The target is the coat protein of Fahrmivirus.

Target sequence: MALTVNAKSYVADGFDVNSVRFQGPANTTTVVDRLIQKKTDAKPTALFSGLVRFMVKLTRTHTLTGAKTDTANSTVDINIARPVGISDADSDALVADLGAYIASSAFKTALKTGQTNG

Starting nanobody (VHH), numbered sequentially along its chain: EVQLVESGGGLVQAGGSLRLSCAASGFTVSTDMMTWYRQAPGKEREWVAAINSKGQTLYADSVKGRFTISRDNSKNTVYLQMNSLKPEDTAVYYCNVVLKDSYGKLYQYWGQGTQVTVSS

A model of the two together, with the target as the first chain:
């Protein structure tokens, strides 16, 4: 099992109930390069068919300068809750809109400066 | 030397069953994640089923409920029981293991494959 993430191969090295762990090419015993996927099934009620949740966590080790430690990890957490019954087209459009924003210069600048202008 | 040898492929009628075997050497099947893949002509290789060191299993949606992965630690062998076979299951089936070196780098190892042909 493998994912291609921006031309990098993330290879599955383990799984548990509802989750799969993937390691990226930079991962070593001291450097984290890891992506975890997790799915949670919907819990329907009498009035609502529920939400299916899909979660992704990307973790990477960075070398730091001017900090108290030489290294630390960043995490990116994506949690998508989709109602049972959403169309494939609507689901794809939702993900495409967020992906385009995250890749934009506006987002990258906001992230680096801490600016929230919405 | 890490080696994986698949066997048990053949020609079978739709609705039939086959059991594939993957005999491993150079590592212990109970300590690592083992995966079955398949590749149909002109298509990309796709994962089918996996078993982890705890004996938990994971299946691709296309085979869920029809295929069962298992292992026999005494024979250092992993199996794929394929039931209710369909023509679209026709492929070369590969066994795979992902191992780590002492620096934490991953290496994948593959067998040579065994042909499964499902006739209608």
């Amino acid at each position: 099992m493998a994912l291609t993430v921006n031309a990098k191969s993330y290879v599955a090295d383990g799984f548990d109930v509802n989750s799969v762990r993937f390691q990226g090419p930079a991962n070593t015993t001291t450097v984290v390069d890891r992506l975890i996927q997790k799915k949670t099934d919907a819990k329907p009620t009498a009035l609502f068919s529920g939400l299916v949740r899909f979660m992704v966590k990307l973790t990477r080790t960075h070398t730091l300068t001017g900090a108290k430690t030489d290294t630390a990890n960043s995490t990116v957490d994506i949690n998508i809750a989709r109602p049972v019954g959403i169309s494939d087209a609507d689901s794809d459009a939702l993900v495409a809109d967020l992906g385009a924003y995250i890749a934009s210069s506006a987002f990258k600048t906001a992230l680096k400066t801490g600016q929230t202008n919405g | 030397e890490v080696q994986l040898v698949e066997s048990g492929g053949g020609l079978v009628q739709a609705g039939g069953s086959l059991r594939l075997s993957c005999a491993a050497s150079g590592f212990t099947v109970s300590t690592d994640m083992m995966t079955w893949y398949r590749q149909a002509p002109g298509k990309e290789r796709e994962w089918v089923a996996a078993i982890n060191s705890k004996g938990q299993t994971l299946y691709a949606d296309s085979v869920k409920g029809r295929f069962t992965i298992s292992r026999d630690n005494s024979k250092n062998t992993v199996y794929l029981q394929m039931n209710s076979l369909k023509p679209e299951d026709t492929a070369v089936y590969y066994c795979n293991v992902v191992l780590k070196d002492s620096y934490g780098k991953l290496y994948q190892y593959w067998g040579q494959g065994t042909q499964v042909t499902v006739s209608s």

The structures and binding effects described here are model predictions, and experiments might show something different.

Trial 1 makes V98A in the binder's CDR3, where Val98 rests against target Val11. The modelled interaction gets stronger, and this design becomes the running best. Ala98 only grazes target Val11 and Ala12, but binder Lys105 gains a hydrogen bond to the backbone of target Pro25, and binder Lys100 no longer sits near the like charge of target Arg21. The smaller side chain may help indirectly, by letting CDR3 settle differently.

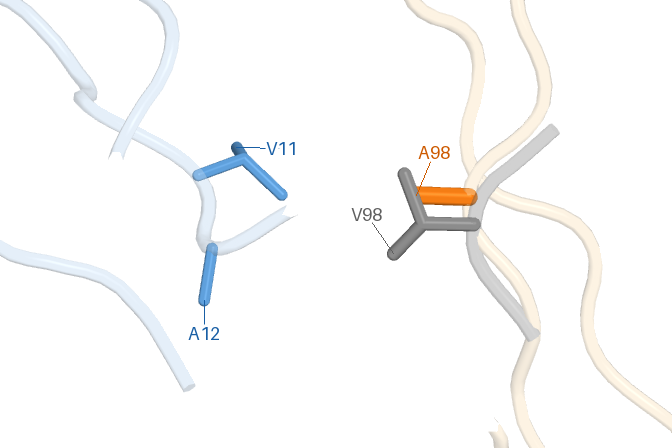
V98A beside target Val11 and Ala12, with the old side chain in gray, the new one in orange and target residues in blue. Each close-up shows one of several predicted models, with close polar atoms joined by dashes; some don't hold up in repeat predictions, and the text doesn't count them.

Trial 2 combines N52M and S102Q. In CDR2, binder Asn52 lies against target Phe15 and hydrogen-bonds to its backbone, while binder Ser102 just brushes target Thr29. The pair is predicted to destabilize the complex greatly. No reliable binding arrangement emerges, so new contacts cannot be read. A methionine side chain cannot replace the asparagine's hydrogen bond, a plausible cause, although S102Q may contribute.

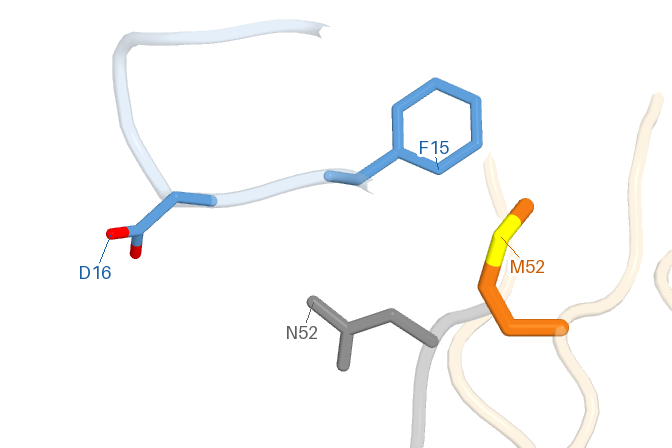
N52M with target Phe15 and Asp16.

Trial 3 makes M33H, N52F and K100N. Binder Met33, in CDR1, covers target Met1 and the stretch from Ala12 to Phe15; binder Asn52 bonds to the backbone of target Phe15; and binder Lys100 forms a salt bridge with target Asp13. The modelled interaction gets much weaker, and the binder's placement becomes uncertain. Giving up a nonpolar contact, a hydrogen bond and a charge pair together is probably too costly.

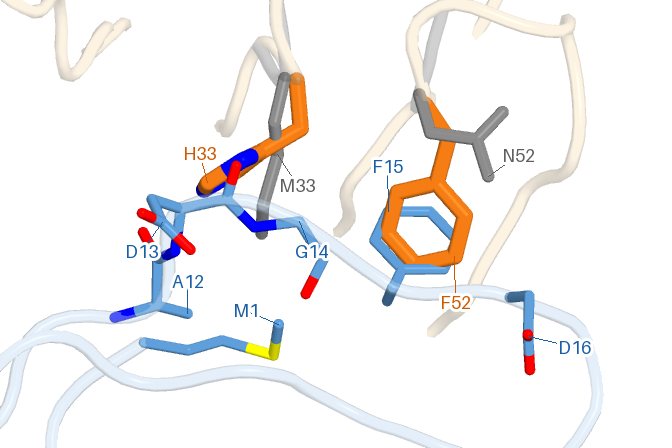
M33H and N52F, overlaid on the earlier design's pose, with target Met1 and Ala12 through Asp16.

Trial 4 pairs A50Y with K100H. Binder Ala50 touches target Phe15, and binder Lys100 pairs with target Asp13. These mutations are predicted to destabilize the complex severely, leaving no trustworthy pose. Tyrosine may be too large for the space beside Phe15, and a mostly neutral histidine is a poor partner for aspartate; either could be responsible.

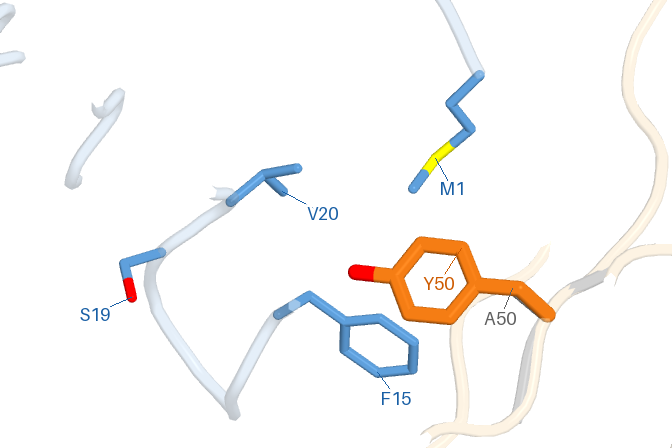
A50Y, overlaid on the earlier design's pose, with target Met1, Phe15, Ser19 and Val20.

Trial 5 introduces T35D, Q56L and L106I. Binder Thr35 only just reaches target Met1, and binder Gln56 skims target Phe15, Asp16 and Val17, whereas binder Leu106 sits against target Val11, Asp13 and Gln23. The modelled interaction gets stronger, and all three mutations join V98A in the running best.

Asp35 now contacts target Met1 and hydrogen-bonds to its backbone, and Leu56 lies snugly on the residues that glutamine skimmed. Ile106 keeps only target Val11. Nearby, binder Lys100 packs more closely with target Asp13, while binder Met33 loses target Asp13 and Gly14. The added hydrogen bond and nonpolar cover are likely sources of the gain, but no mutation can be credited alone.

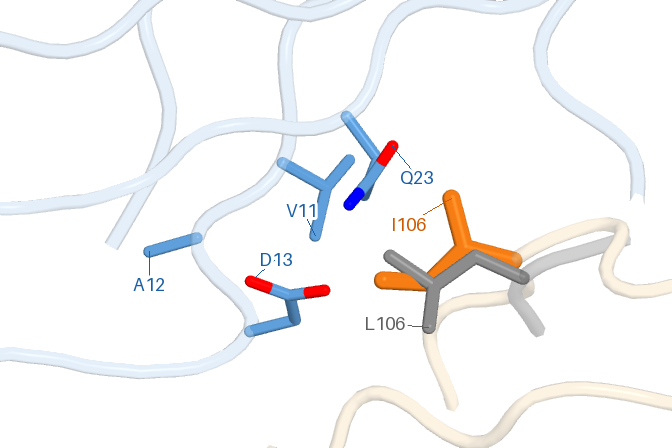
L106I with target Val11, Ala12, Asp13 and Gln23.

Trial 6 tests N52V and Q108Y. Binder Asn52 holds the backbone of target Phe15, and binder Gln108 leans on target Val11. The modelled interaction gets far weaker, with no dependable structure to inspect. Valine is close to asparagine in size but has no polar group, so the missing hydrogen bond is again a suspect, as is the added bulk at binder position 108.

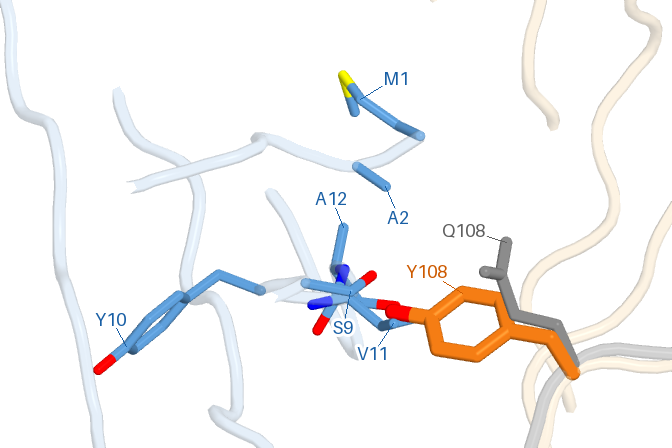
Q108Y, overlaid on the earlier design's pose, with target Met1, Ala2 and Ser9 through Ala12.

Trial 7 makes A50F and G104V. Binder Ala50 abuts target Phe15, while binder Gly104 passes lightly over the target loop of Asn27, Thr28 and Thr29. Together they are predicted to destabilize the complex greatly, and the binder finds no settled position. A ring at position 50 could crowd target Phe15, and valine could restrict a CDR3 turn that glycine makes easily.

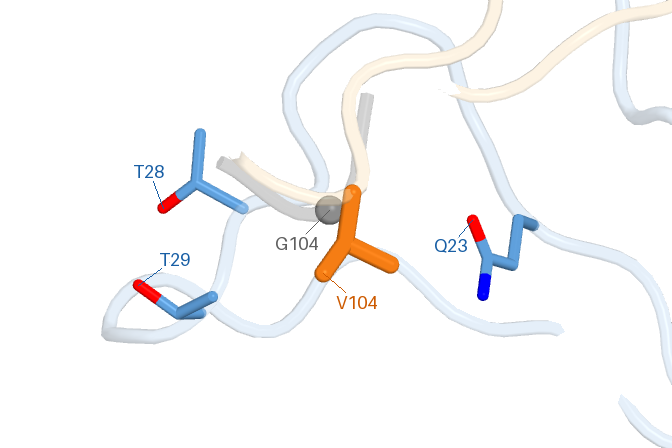
G104V with target Gln23, Thr28 and Thr29.

Trial 8 brings together L56W, K105S and I106S. Binder Leu56 covers target Phe15 through Val17, binder Lys105 bonds to the backbone of target Pro25 and touches Thr28, and binder Ile106 meets target Val11. The modelled interaction gets much weaker, and the pose is too uncertain to interpret. The serines probably fall short of the contacts made by the longer side chains, and tryptophan may not fit where leucine does.

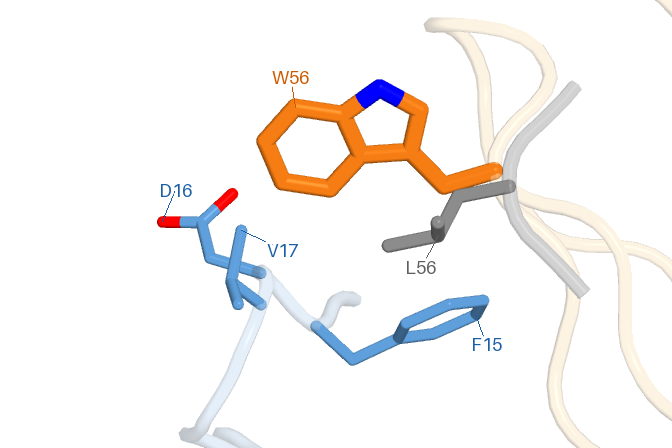
L56W with target Phe15, Asp16 and Val17.

Trial 9 makes A50S and Y103W. Binder Ala50 contacts target Phe15, and binder Tyr103 shares a backbone-to-backbone hydrogen bond with target Thr29. The modelled interaction is essentially unchanged, and neither mutation is carried forward. Both contacts survive. Serine is apparently small enough to sit beside Phe15, and a bond between main chains need not depend on which ring is attached.

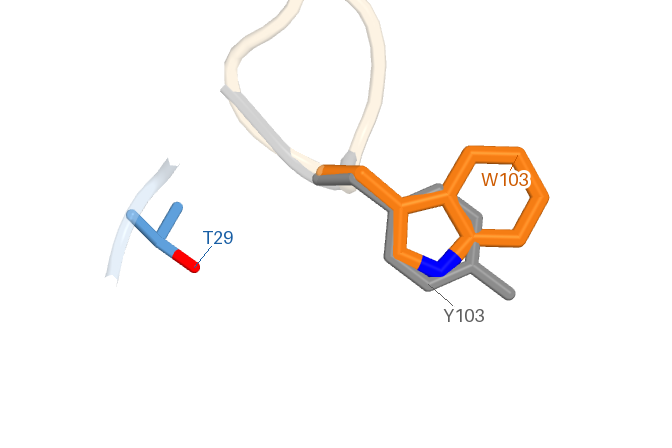
Y103W with target Thr29.

Trial 10 combines M33I and Y103R. At this point binder Met33 touches target Met1, Ala12 and Phe15, and binder Tyr103 has its main-chain bond to target Thr29. The pair is predicted to stabilize the complex, and both mutations enter the running best. Ile33 gives up target Met1 but covers the whole strand segment from Ala12 to Phe15, while Arg103 keeps the backbone bond. A branched side chain may suit that strand better, though a contribution from arginine cannot be excluded.

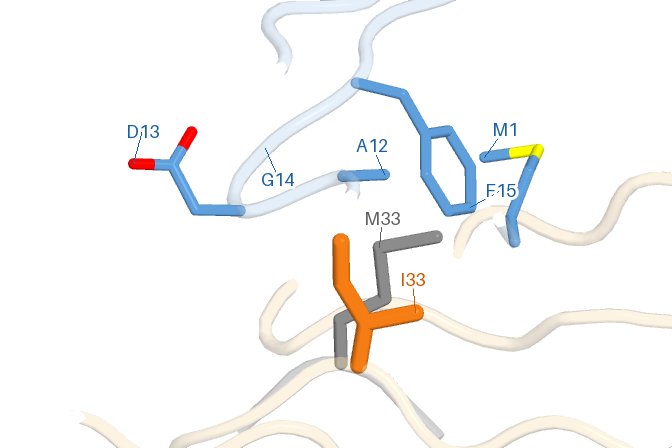
M33I with target Met1 and Ala12 through Phe15.

Trial 11 changes CDR3 with R103H, G104N and Q108Y. Binder Arg103 bonds to the backbone of target Thr29, binder Gly104 grazes target Gln23 and Asn27 through Thr29, and binder Gln108 touches target Val11. The modelled interaction gets far weaker.

Several new contacts do form. Asn104 meets target Thr28, and Tyr108 keeps target Val11 while hydrogen-bonding to Ser9. Target Gln23 gains a hydrogen bond from binder Lys100 and contact with binder Ile106. However, His103 has no lasting hold on the target, and binder Lys105 loses target Pro25 and Thr28. The original grip on this target loop seems to be worth more than its replacements.

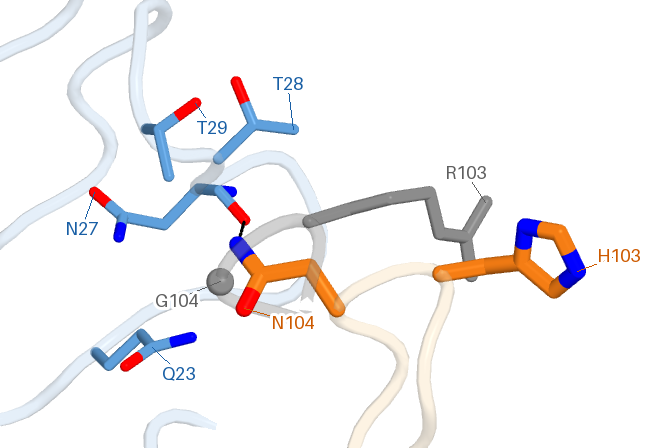
G104N and R103H with target Gln23, Asn27, Thr28 and Thr29.

Trial 12 makes R103L alone, at the binder residue whose backbone pairs with that of target Thr29. The predicted stability of the complex stays about the same, and the running best retains Arg103. Leucine makes the same bond, so the positive charge appears unnecessary. This also hints that M33I mattered more in trial 10, without proving it.

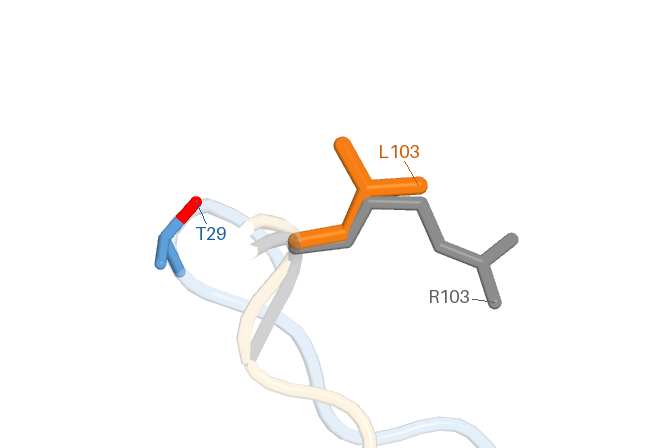
R103L with target Thr29.

Trial 13 introduces L56Y, L58F and R103Y. Binder Leu56 lies over target Phe15 through Val17, binder Leu58 bridges target Met1 and Phe15, and binder Arg103 bonds to the backbone of target Thr29. The set is predicted to destabilize the complex severely, and no credible pose results. Tyr103 was present in earlier running bests, so suspicion falls on the two new rings around target Phe15.

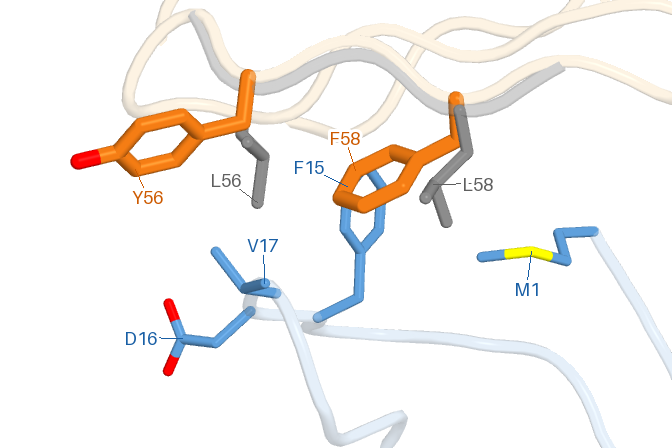
L56Y and L58F, overlaid on the earlier design's pose, with target Met1, Phe15, Asp16 and Val17.

Trial 14 tests L58F by itself, replacing the binder leucine that touches target Met1 and Phe15. The modelled interaction gets much weaker. Phe58 contacts target Phe15 and Asp16 but no longer Met1, and binder Ile33 loses target Ala12. This mutation is enough for a large predicted loss, probably because a flat, rigid ring cannot fill the space between Met1 and Phe15 as leucine does.

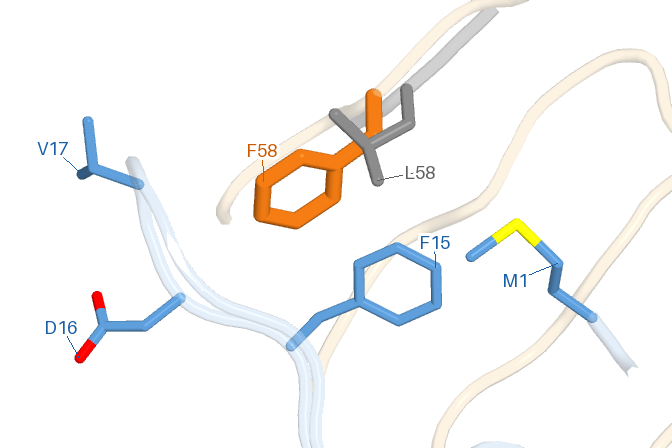
L58F with target Met1, Phe15, Asp16 and Val17.

Trial 15 pairs N52D with R103N. Binder Asn52 and Arg103 hydrogen-bond to the backbones of target Phe15 and Thr29, respectively. The mutations are predicted to destabilize the complex. Asn103 keeps its bond, whereas Asp52 stays against target Phe15 without one. Binder Ile33 also loses target Ala12, and binder Leu56 loses target Val17. Aspartate has asparagine's shape but lacks its hydrogen-bond donor and puts a negative charge near target Asp16, making N52D the likelier cause.

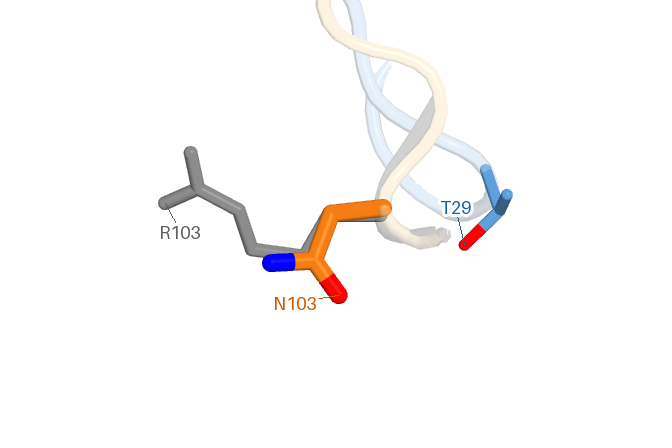
R103N with target Thr29.

Trial 16 combines L58F and I106V. Binder Leu58 spans target Met1 and Phe15, and binder Ile106 rests on target Val11. The modelled interaction gets far weaker, and the binder cannot be placed with confidence. Since L58F is already damaging alone, little can be learned about the shorter side chain at 106, except that it offers no rescue.

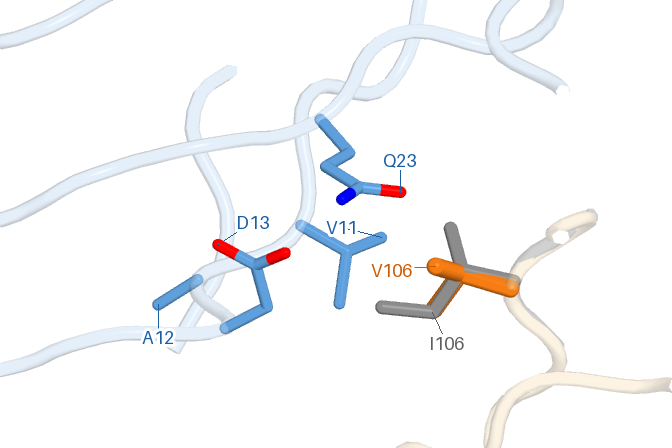
I106V with target Val11, Ala12, Asp13 and Gln23.

Trial 17 makes K54L and K105P. Binder Lys54 forms a salt bridge with target Asp16, while binder Lys105 touches target Thr28 and bonds to the backbone of target Pro25. The pair is predicted to destabilize the complex greatly, with no well-defined pose. Leucine cannot keep the charge pair, and proline removes hydrogen-bond donors while constraining the loop, so either mutation could explain the loss.

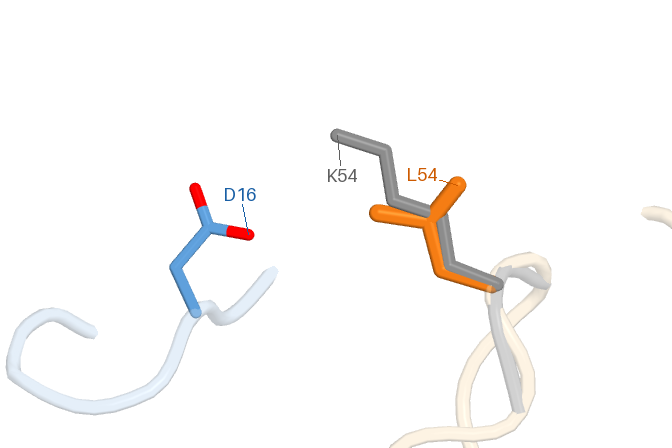
K54L, overlaid on the earlier design's pose, with target Asp16.

Trial 18 tests N52I and R103S. Binder Asn52 engages the ring and backbone of target Phe15, and binder Arg103 meets target Thr29 through its main chain. The modelled interaction gets much weaker, and the binding geometry is unresolved. Binder position 103 has accepted varied side chains, so the more probable cause is isoleucine's inability to make the hydrogen bond at 52.

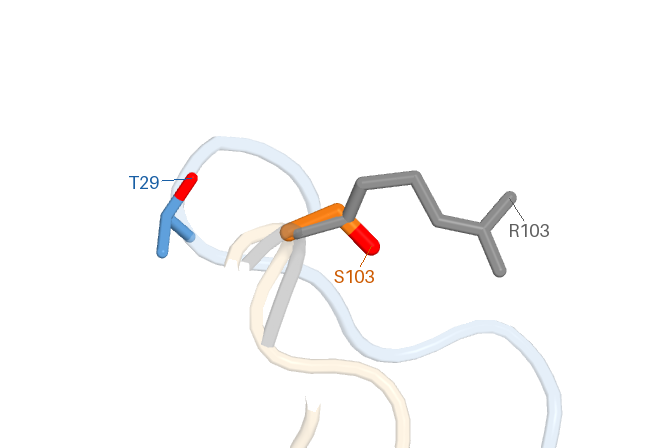
R103S with target Thr29.

Trial 19 makes K100F and I106D. Binder Lys100 lies against target Asp13 in a salt bridge, and binder Ile106 contacts target Val11. These mutations are predicted to destabilize the complex. Phe100 spreads over target Val11, Asp13 and Gln23 without the charge pair, and Asp106 hardly reaches Val11. Binder Lys105 loses target Pro25 and Thr28, and binder Gln108 loses target Val11. A nonpolar ring facing an acid and an acid facing a valine are both poor matches, and together they seem to loosen CDR3.

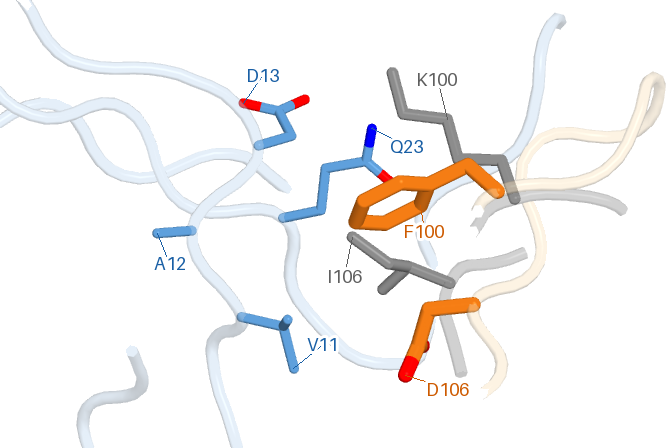
K100F and I106D with target Val11, Ala12, Asp13 and Gln23.

The best design overall comes from trial 10 and carries M33I, T35D, Q56L, V98A, Y103R and L106I. Its modelled interaction is much stronger than that of the starting nanobody, and its interface is predicted with moderate confidence.

Final sequence: EVQLVESGGGLVQAGGSLRLSCAASGFTVSTDIMDWYRQAPGKEREWVAAINSKGLTLYADSVKGRFTISRDNSKNTVYLQMNSLKPEDTAVYYCNVALKDSRGKIYQYWGQGTQVTVSS

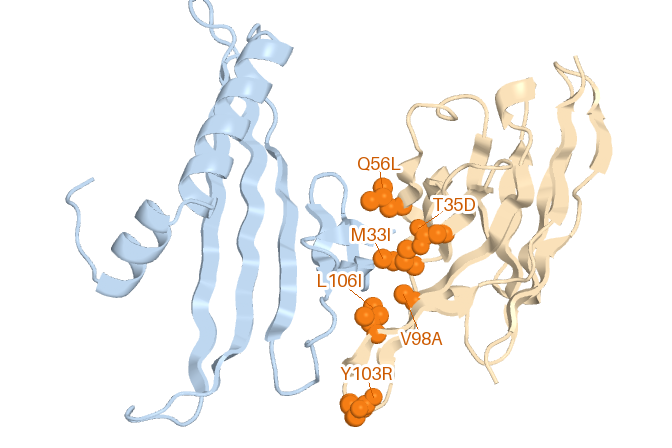
The whole final complex, with the target in pale blue, the binder in pale orange and side chains that differ from the start as orange spheres.

The predictions favor a binder that fits closely around target Met1 and the strand from Val11 to Asp16. Around target Phe15, that means a small residue at binder position 50 (alanine or serine), aliphatic side chains at Ile33, Leu56 and Leu58, and Asn52 to bond with the target backbone. Every variant lacking Asn52 has a weaker modelled interaction, although each also carries other mutations. Target Met1 is held by backbone hydrogen bonds with binder Asp35 and Tyr37 and by contact with binder Trp47 and Leu58. Target Asp13 and Asp16 are matched by the positive charges of binder Lys100 and Lys54.

In the binder's CDR3, the predictions favor a small Ala98, with Ile106 and Gln108 against target Val11. They also favor keeping the hold on the target loop from Pro25 to Thr29, through binder Lys105 and the backbone of residue 103, with Gly104 between them. The side chain at 103 appears the most open to change.

The clearest thing to avoid is phenylalanine at binder position 58, which is predicted to destabilize the complex on its own. Evidence from combined mutations also argues against aromatic rings at 50 and 56, replacing Asn52 or Gly104, tyrosine at 108, polar residues at 106, and removing the lysines at 54, 100 and 105.